# Antibody Fv variants against PTS sugar transporter subunit IIA

The target is PTS sugar transporter subunit IIA from Vibrionaceae.

Target sequence: MVIQISGGRVIATMHEVMVKLQENRATLQAQVDDISILAAAKMLVVSGGSINWSISLETDENVQALSDATGIAAKE

Starting Fv, numbered sequentially along each chain: VH: EVQLVQSGAEVKKPGASVKVSCKASGYTFTSSTIHWVRQAPGQGLEWIGGIRSYSGNAIYRRKFQGRVTMTADTSTSTVYMELSSLRSEDTAVYYCARSKYLYLAYWGQGTLVTVSS VL: DVQVTQSPSSLSASVGDRVTITCRSSQSIDIDYLDDLLSWYLHKPGKAPQLLIYEASNRASGVPDRFSGSGSGTDFTLTISSLQPEDFATYYCMQLYDNVYTFGQGTKVEIK

Here is the predicted structure of the unmutated complex.
């Protein structure tokens, strides 16, 4: 599953999530065990890995798409 | 250094099951996904499925659904693949591989499974 | 499932030749990002497969500069700019799509 965001994309499977930020050529990666999806804030949050990070998913549609692709339920 | 060490070769009869192990070292076992790929004689590589090492959540190629089970034991840093109802077509070398960033960078040495009557 | 077709199935070449192998994915939707999900592997008999190229064009650590990957959409190419004796092997592309890892059928490269 590929999800468009401003300045990049989120690539998601049931195992991993990868965020590619095109202008900076940055890549962020997480195992799905380490992610949280915040529905109200529209945020992908990663903790428990080597570093903590988060990024805006921007829309409710993208929140739902990421939740469906990863099998991780969104939280309030 | 990342290492994946697999169990030894197996000889099985049709209809039996085989369980192959893959012991990981040199990285945080719970931070990755382990995949299984096989190569039958004279054939190409074929992905079987993958398992999240921490949660034990697995995804299998549809062809193997119902015949394959992958499990993980975090206390021994070991992943297992069990294939049941074996047929002669299941004769292959079975590899485990670690993914990070969605590609298979580290591979085990392979395990030959022979299914013969 | 996505089908992945490599061309040619086999080839023979001399040391120093430029070798080109192509890979085509059957996927028709979301093709602008298939390169993020495409990788190339080398496999020699009796050894584990080895990652050569990830994300269509990035060389894996320790892979010689003579290996390069290119392509976009559904069409991708692995190039060996000057074939060496150790390069005889079977080469596979692999496309990740919808949680499924799909290998091409392989291209056997034989050194004359």
């Amino acid at each position: 599953m590929v999800i468009q965001i401003s300045g990049g994309r989120v690539i998601a499977t049931m195992h991993e999530v990868m965020v590619k930020l095109q202008e900076n050529r940055a890549t962020l990666q997480a195992q799905v065990d380490d992610i949280s999806i915040l529905a109200a804030a529209k945020m992908l949050v990663v903790s428990g890995g080597s570093i903590n990070w988060s990024i805006s998913l921007e829309t409710d549609e993208n929140v739902q798409a990421l939740s469906d692709a990863t099998g991780i339920a969104a939280k309030e | 250094e990342v290492q994946l060490v697999q169990s030894g070769a197996e000889v099985k009869k049709p209809g039996a099951s085989v369980k192959v192990s893959c012991k990981a070292s040199g990285y945080t076992f719970t931070s990755s996904t382990i995949h299984w790929v096989r190569q039958a004689p004279g054939q190409g590589l074929e992905w079987i499925g993958g398992i999240r090492s921490y949660s034990g959540n697995a995804i299998y190629r549809r062809k193997f659904q119902g015949r394959v089970t992958m499990t993980a034991d975090t206390s021994t840093s070991t992943v297992y693949m069990e294939l049941s109802s074996l047929r002669s077509e299941d004769t292959a070398v079975y590899y485990c591989a670690r993914s990070k960033y969605l590609y298979l960078a580290y591979w085990g040495q392979g395990t030959l499974v022979t299914v013969s009557s | 499932d996505v089908q992945v077709t490599q061309s040619p199935s086999s080839l023979s070449a001399s040391v120093g030749d430029r070798v080109t192998i192509t890979c085509r994915s059957s996927q028709s939707i979301d093709i602008d990002y298939l390169d993020d999900l495409l990788s190339w592997y080398l496999h020699k008999p009796g050894k584990a497969p080895q990652l050569l190229i990830y994300e269509a064009s990035n060389r894996a650590s320790g892979v010689p500069d003579r290996f390069s990957g290119s392509g976009s959409g559904t069409d991708f190419t692995l190039t060996i700019s000057s074939l060496q004796p150790e390069d005889f092997a079977t080469y596979y592309c692999m496309q990740l799509y919808d949680n499924v890892y799909t290998f091409g059928q392989g291209t056997k490269v034989e050194i004359k």

All structures and effects on binding described here are computed predictions rather than measurements.

## 1. VH Tyr101Gln

In the starting Fv, the first reference, VH Tyr101 contacts target Met18, Thr27 and Gln29 and makes a backbone hydrogen bond to Glu16. Glutamine is predicted to be harmless but is not retained. It keeps only the Met18 contact, and VH Lys100 and Leu102 also lose interactions, so the contacts do not explain this tolerance.

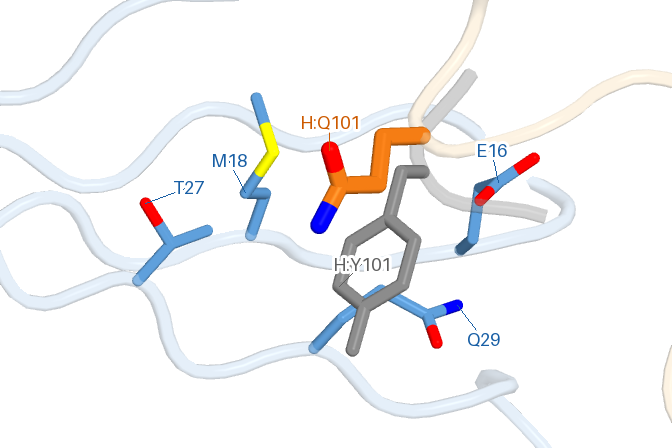
VH Tyr101Gln, with the old side chain gray, the new one orange, and target Glu16, Met18, Thr27 and Gln29 blue. In every panel, a dashed line is a polar contact in that particular model; a bond that most other predictions lack is treated as absent in the text.

## 2. VL Tyr33Phe

VL Tyr33 lies against target Val2, Gln4 and Arg9, hydrogen bonding to Gln4. Predicted affinity is about the same with phenylalanine, and the reference stands. The ring keeps its packing without the hydrogen bond, suggesting that the hydroxyl adds little.

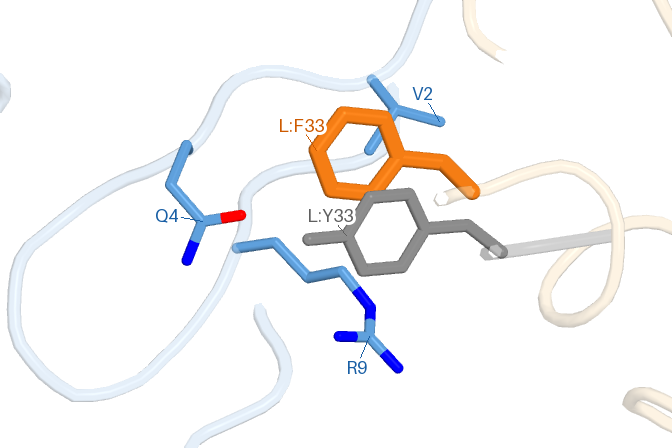
VL Tyr33Phe with target Val2, Gln4 and Arg9.

## 3. VH Lys100Gln

VH Lys100 rests against target Gln29. The mutation is predicted to be harmless and is not carried forward. Glutamine makes a backbone hydrogen bond to the same residue, so a positive charge seems unnecessary here.

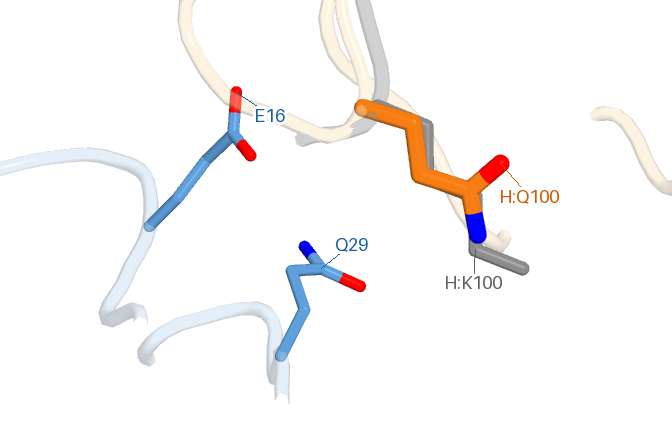
VH Lys100Gln with target Glu16 and Gln29.

## 4. VL Asp36Leu

VL Asp36 forms salt bridges with target Arg9 and Lys20 and lies against Ile11 and Lys20. The leucine mutant is predicted to bind about as well, leaving the reference unchanged. Leucine still meets target Ile11 and Lys20, where nonpolar packing may offset the lost salt bridges.

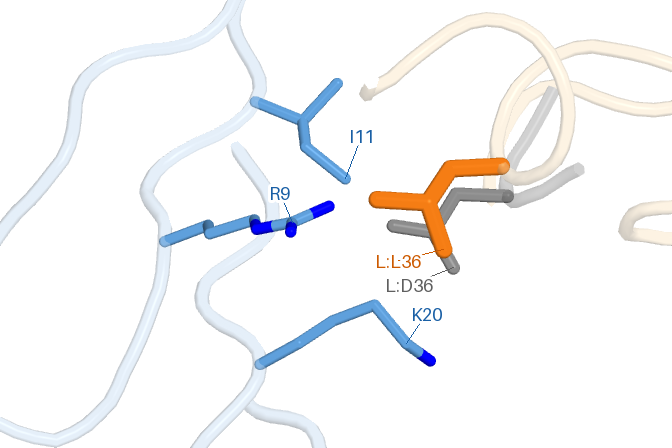
VL Asp36Leu with target Arg9, Ile11 and Lys20.

## 5. VH Tyr54Lys

VH Tyr54, in CDR-H2, sits against target Asp33. Predicted affinity is higher with lysine, and this mutant becomes the reference. Lysine preserves that contact and adds a salt bridge to target Asp34, probably benefiting from charge complementarity with this acidic helical segment.

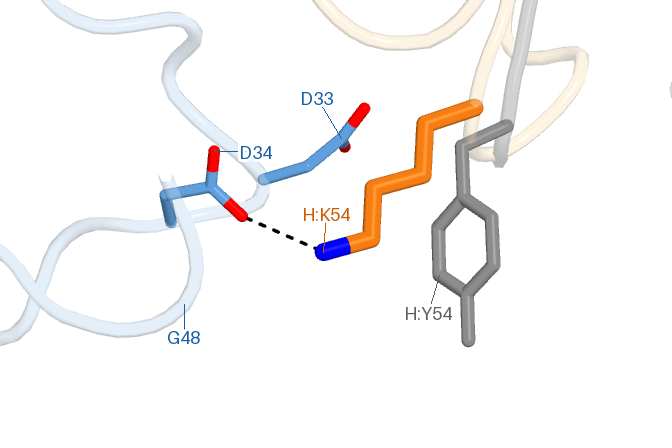
VH Tyr54Lys with target Asp33, Asp34 and Gly48.

## 6. VH Lys54His

Histidine replaces VH Lys54, which touches target Asp33 and pairs with Asp34. The mutant is a poorer predicted binder, so lysine stays. Histidine contacts only target Asp33; being shorter and mostly uncharged at neutral pH, it is probably ill suited to the salt bridge.

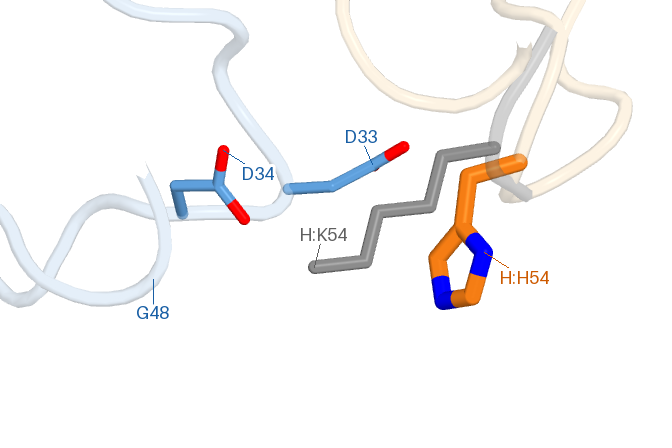
VH Lys54His with target Asp33, Asp34 and Gly48.

## 7. VH Asn57Val

VH Asn57, in CDR-H2, only grazes target His15. Valine is predicted to be helpful and joins VH Lys54 in the reference. Its contact with the target is just as marginal, so the interface offers no clear explanation.

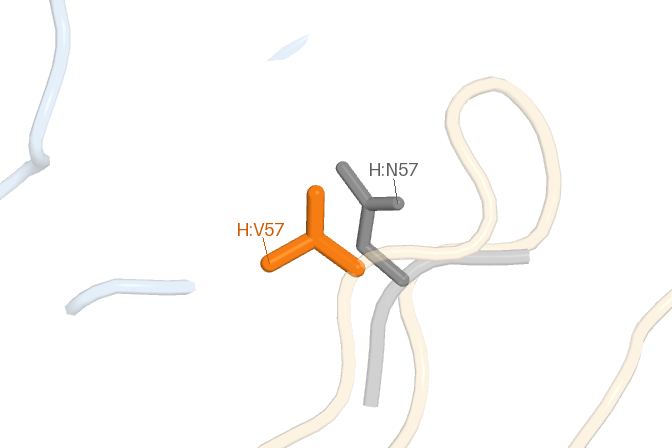
VH Asn57Val, with no target residue near enough to be drawn.

## 8. VH Lys54His

With VH Val57 present, histidine again replaces the lysine that meets target Asp33 and Asp34. The mutation is predicted to be harmful and is dropped. Histidine hardly reaches target Asp33, and loss of the Asp34 salt bridge apparently outweighs a backbone hydrogen bond gained between VH Ser31 and target Gln31.

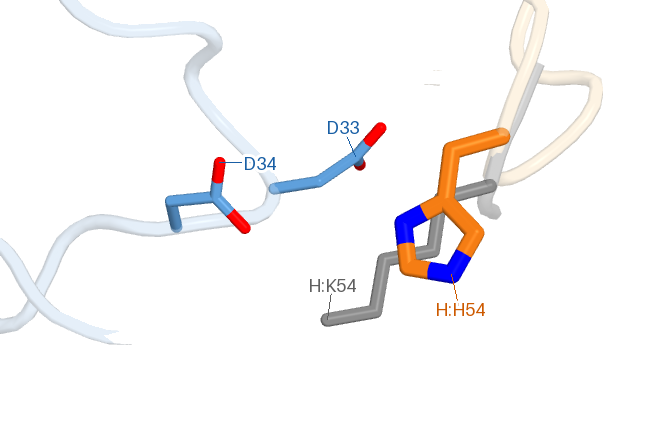
VH Lys54His with target Asp33 and Asp34.

## 9. VH Ser31Thr/Ile51His and VL Asp36Leu

VH Ser31 and Ile51 brush target Gln31 and His15, respectively, while VL Asp36 pairs with target Arg9 and Lys20 and touches Ile11. The combined mutant is predicted to bind better and becomes the reference.

VH Thr31 remains peripheral, VH His51 has no persistent target contact, and VL Leu36 lies against target Ile11 and Lys20. Elsewhere, VH Ser32 gains a backbone hydrogen bond to target Gln31, VH His35 meets target His15, and VH Leu102 reaches target Thr13, while VH Thr33 loses its contacts. A resettling of the VH loops may underlie the gain, but no single mutation can be credited; VL Asp36Leu alone is neutral in mutant 4.

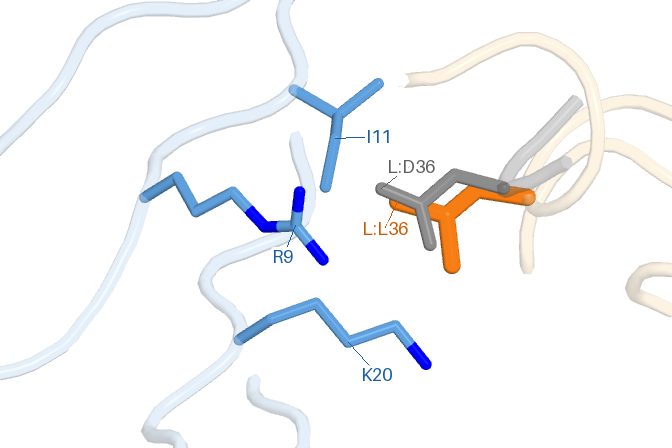
VL Asp36Leu with target Arg9, Ile11 and Lys20.

## 10. VH Ser32Ile and VL Leu36Ile/Glu55Ile

VH Ser32 makes a backbone hydrogen bond to target Gln31, VL Leu36 contacts target Ile11 and Lys20, and VL Glu55 forms a salt bridge with that lysine. Predicted affinity is lower with the isoleucines, and the reference is kept. The hydrogen bond and salt bridge disappear, and VL Ile36 meets only target Ile11. A looser hold on target Lys20 may contribute, despite new contacts from VH Thr31, but the mutations are not tested separately.

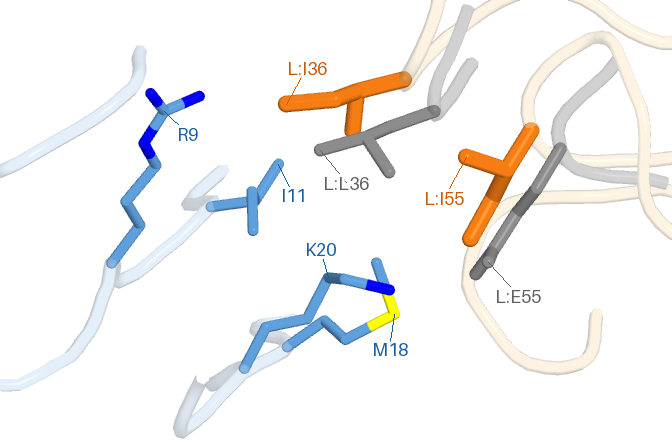
VL Leu36Ile/Glu55Ile with target Arg9, Ile11, Met18 and Lys20.

## 11. VH Ile59Leu

VH Ile59 lies against the target loop at Met14 and His15. Leucine is predicted to be harmful and is not adopted. It touches the same residues, but VH Leu102 loses target Thr13 and VL Tyr101 loses target His15. Altered branching may disturb packing around this loop, even though VH Thr33 regains a hydrogen bond to target Gln31.

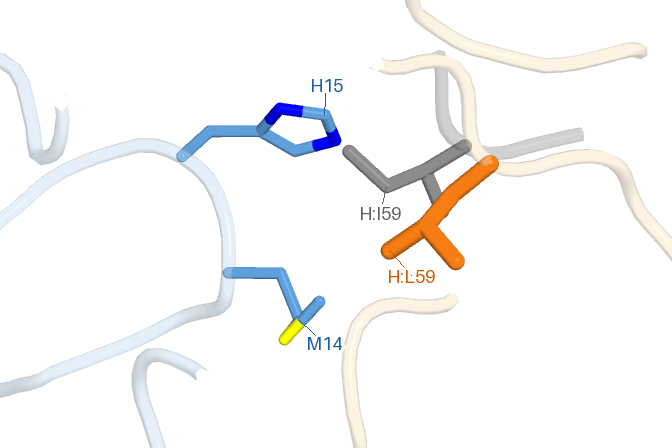
VH Ile59Leu with target Met14 and His15.

## 12. VH Tyr101Asn and VL Tyr33Ser/Asn99Leu

VH Tyr101 engages target Glu16, Met18, Thr27 and Gln29; VL Tyr33 meets target Val2, Gln4 and Arg9; and VL Asn99 hydrogen bonds to target Met14 and His15. The mutant is a far poorer predicted binder and is set aside. Its complex cannot be modelled reliably, so new contacts are unknown. Removing the aromatic rings together with a polar anchor plausibly strips away too much of the interface.

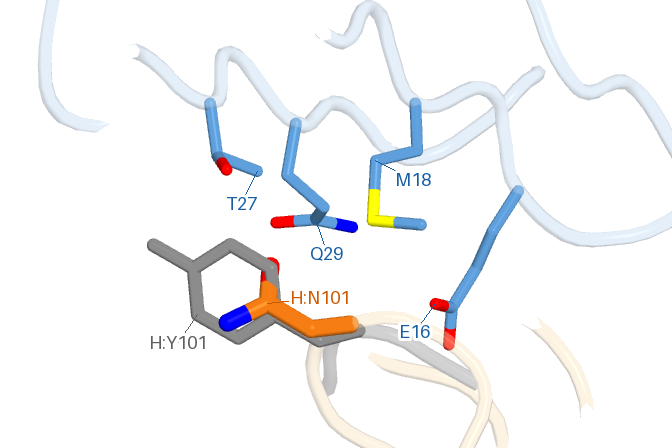
VH Tyr101Asn with target Glu16, Met18, Thr27 and Gln29.

## 13. VH Ser32Thr/Ser53Arg/Tyr101Pro

VH Ser32 and Tyr101 make backbone hydrogen bonds to target Gln31 and Glu16, respectively, and VH Ser53 skims target Gln31 and Asp33. This combination is predicted to bind worse, so the reference remains. VH Thr32 and Arg53 make only faint contact, and VH Lys54 loses its salt bridge. VH Pro101 touches target Glu16 and Gln29 but no longer Met18 or Thr27. Proline lacks an amide hydrogen, which may explain its missing hydrogen bond, although any of the mutations could contribute to the decline.

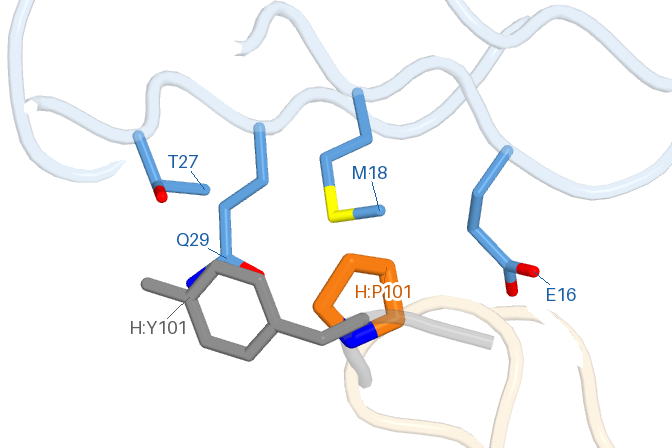
VH Tyr101Pro with target Glu16, Met18, Thr27 and Gln29.

## 14. VH Lys100Glu

This mutation reverses the charge of VH Lys100, which contacts target Gln29. Predicted affinity is lower, and lysine is retained. Glutamate loses that contact and lies just within reach of target Glu16. Since neutral glutamine is tolerated in mutant 3, repulsion between the acids is a likelier cause than loss of the positive charge.

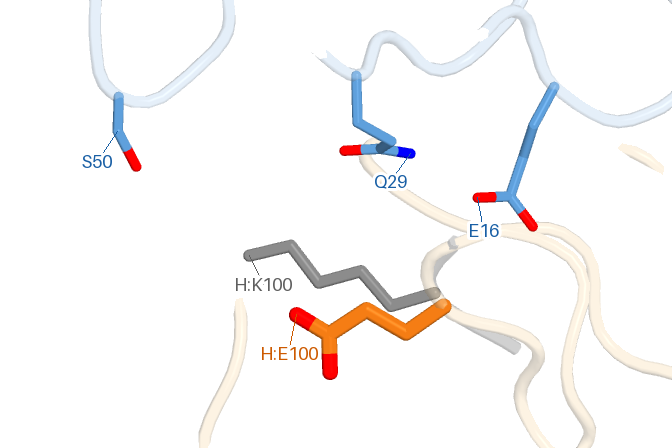
VH Lys100Glu with target Glu16, Gln29 and Ser50.

## 15. VH His35Asn

VH His35 rests against target His15. Asparagine is predicted to be harmless, though the reference does not change. It makes no lasting target contact, VH Ser99 loses its hydrogen bond to target Glu16, and VH Leu102 leaves target Thr13. These interactions appear dispensable in this setting.

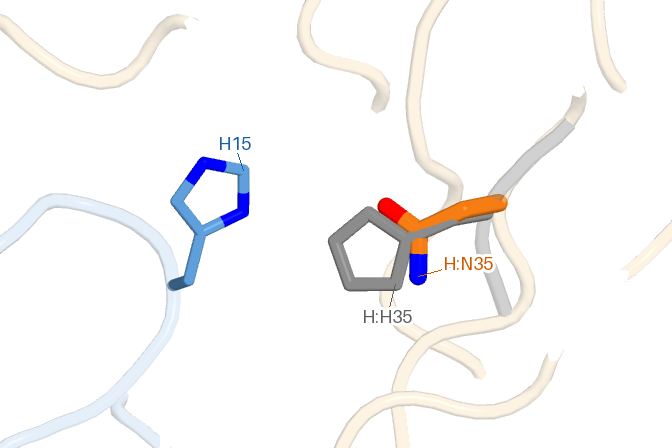
VH His35Asn with target His15.

## 16. VH Ser32Tyr/Arg52Leu/Lys100Asn

VH Arg52 forms a salt bridge with target Asp33, touches Val32 and hydrogen bonds to the Met14 backbone. VH Ser32 and Lys100 meet target Gln31 and Gln29, respectively. The mutant is predicted to bind far worse and is discarded. VH Leu52 contacts target His15, Gln31 and Asp33, VH Tyr32 meets target Gln29, and VH Asn100 disengages. Loss of arginine's polar interactions is a plausible cause, though not isolated here.

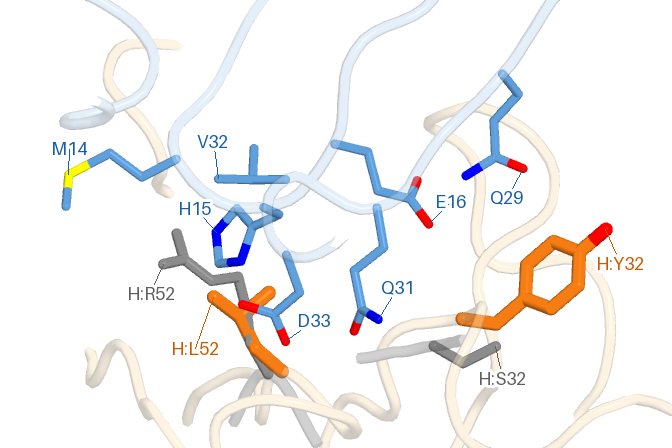
VH Ser32Tyr/Arg52Leu with target Met14, His15, Gln29, Gln31 and Asp33.

## 17. VH Arg52Tyr

Here only VH Arg52, which links the target's Met14 backbone and Asp33, is replaced. Predicted affinity is far lower, and arginine stays. Tyrosine lies against target Gln31 and Asp33 without the salt bridge or hydrogen bond, and CDR-H1 contacts rearrange. The site therefore seems to need arginine's charge and hydrogen bond donors more than bulk.

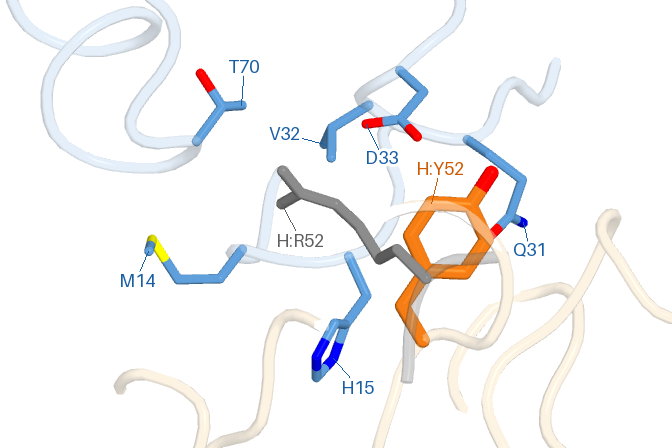
VH Arg52Tyr with target Met14, His15, Gln31, Val32 and Asp33.

## 18. VH Ser55Ile/Ile59Val/Leu102Ile

VH Ser55 hydrogen bonds to target Asp33, VH Ile59 contacts target Met14 and His15, and VH Leu102 meets target Thr13, Glu16 and Met18. Together the mutations are predicted to be very harmful, and none is kept. The Fv cannot be placed with confidence, so contacts offer no explanation. Removing a hydroxyl beside an acid while reshaping nonpolar side chains may spoil the fit.

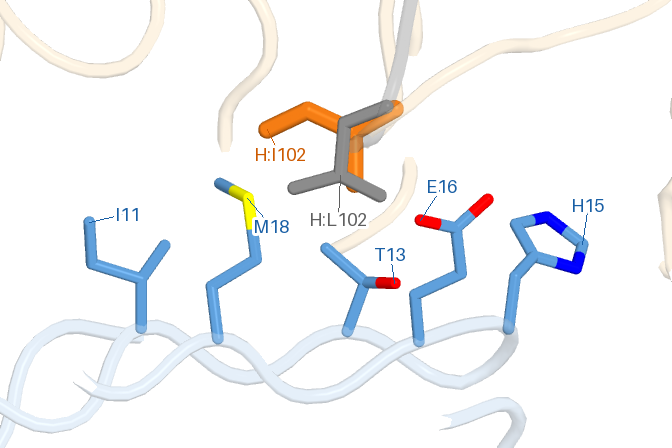
VH Leu102Ile with target Ile11, Thr13, His15, Glu16 and Met18.

## Final design and target preferences

Mutant 9 is the best design overall and a far better predicted binder than the starting Fv, with a confidently modelled interface. It carries VH Ser31Thr/Ile51His/Tyr54Lys/Asn57Val and VL Asp36Leu.

Final sequence: VH: EVQLVQSGAEVKKPGASVKVSCKASGYTFTTSTIHWVRQAPGQGLEWIGGHRSKSGVAIYRRKFQGRVTMTADTSTSTVYMELSSLRSEDTAVYYCARSKYLYLAYWGQGTLVTVSS VL: DVQVTQSPSSLSASVGDRVTITCRSSQSIDIDYLDLLLSWYLHKPGKAPQLLIYEASNRASGVPDRFSGSGSGTDFTLTISSLQPEDFATYYCMQLYDNVYTFGQGTKVEIK

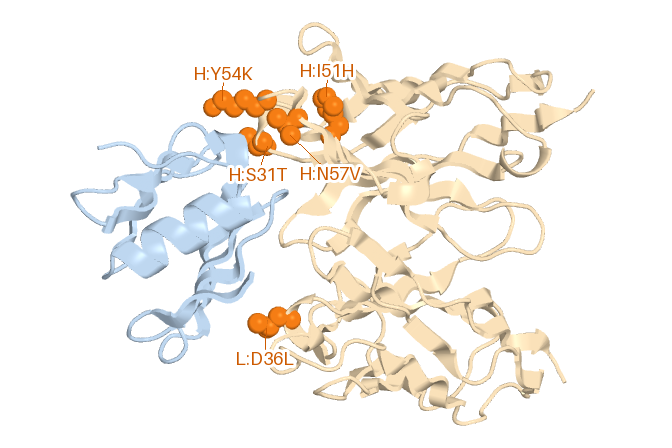
The final complex, with the target pale blue, the binder pale orange, and side chains that differ from the start as orange spheres.

The predictions favor a positively charged CDR-H2 facing target Asp33 and Asp34, with arginine at VH 52 and lysine at VH 54, accompanied by hydrogen bonds from VH Ser55. Valine is preferred to asparagine at VH 57, for unclear reasons. The target loop at Met14 and His15 is held by nonpolar VH Ile59 and polar VL Asn99. Across the target strands, the favored design uses VH Tyr101 and Leu102 for packing and backbone hydrogen bonds, an aromatic ring at VL 33, and VL Leu36 and Glu55 around target Lys20.

Taken singly, glutamine at VH 100 or 101, asparagine at VH 35 and phenylalanine at VL 33 are predicted to be harmless. The predictions disfavor tyrosine at VH 52, histidine at VH 54, leucine at VH 59 and glutamate at VH 100, as well as replacing several well-engaged interface residues at once.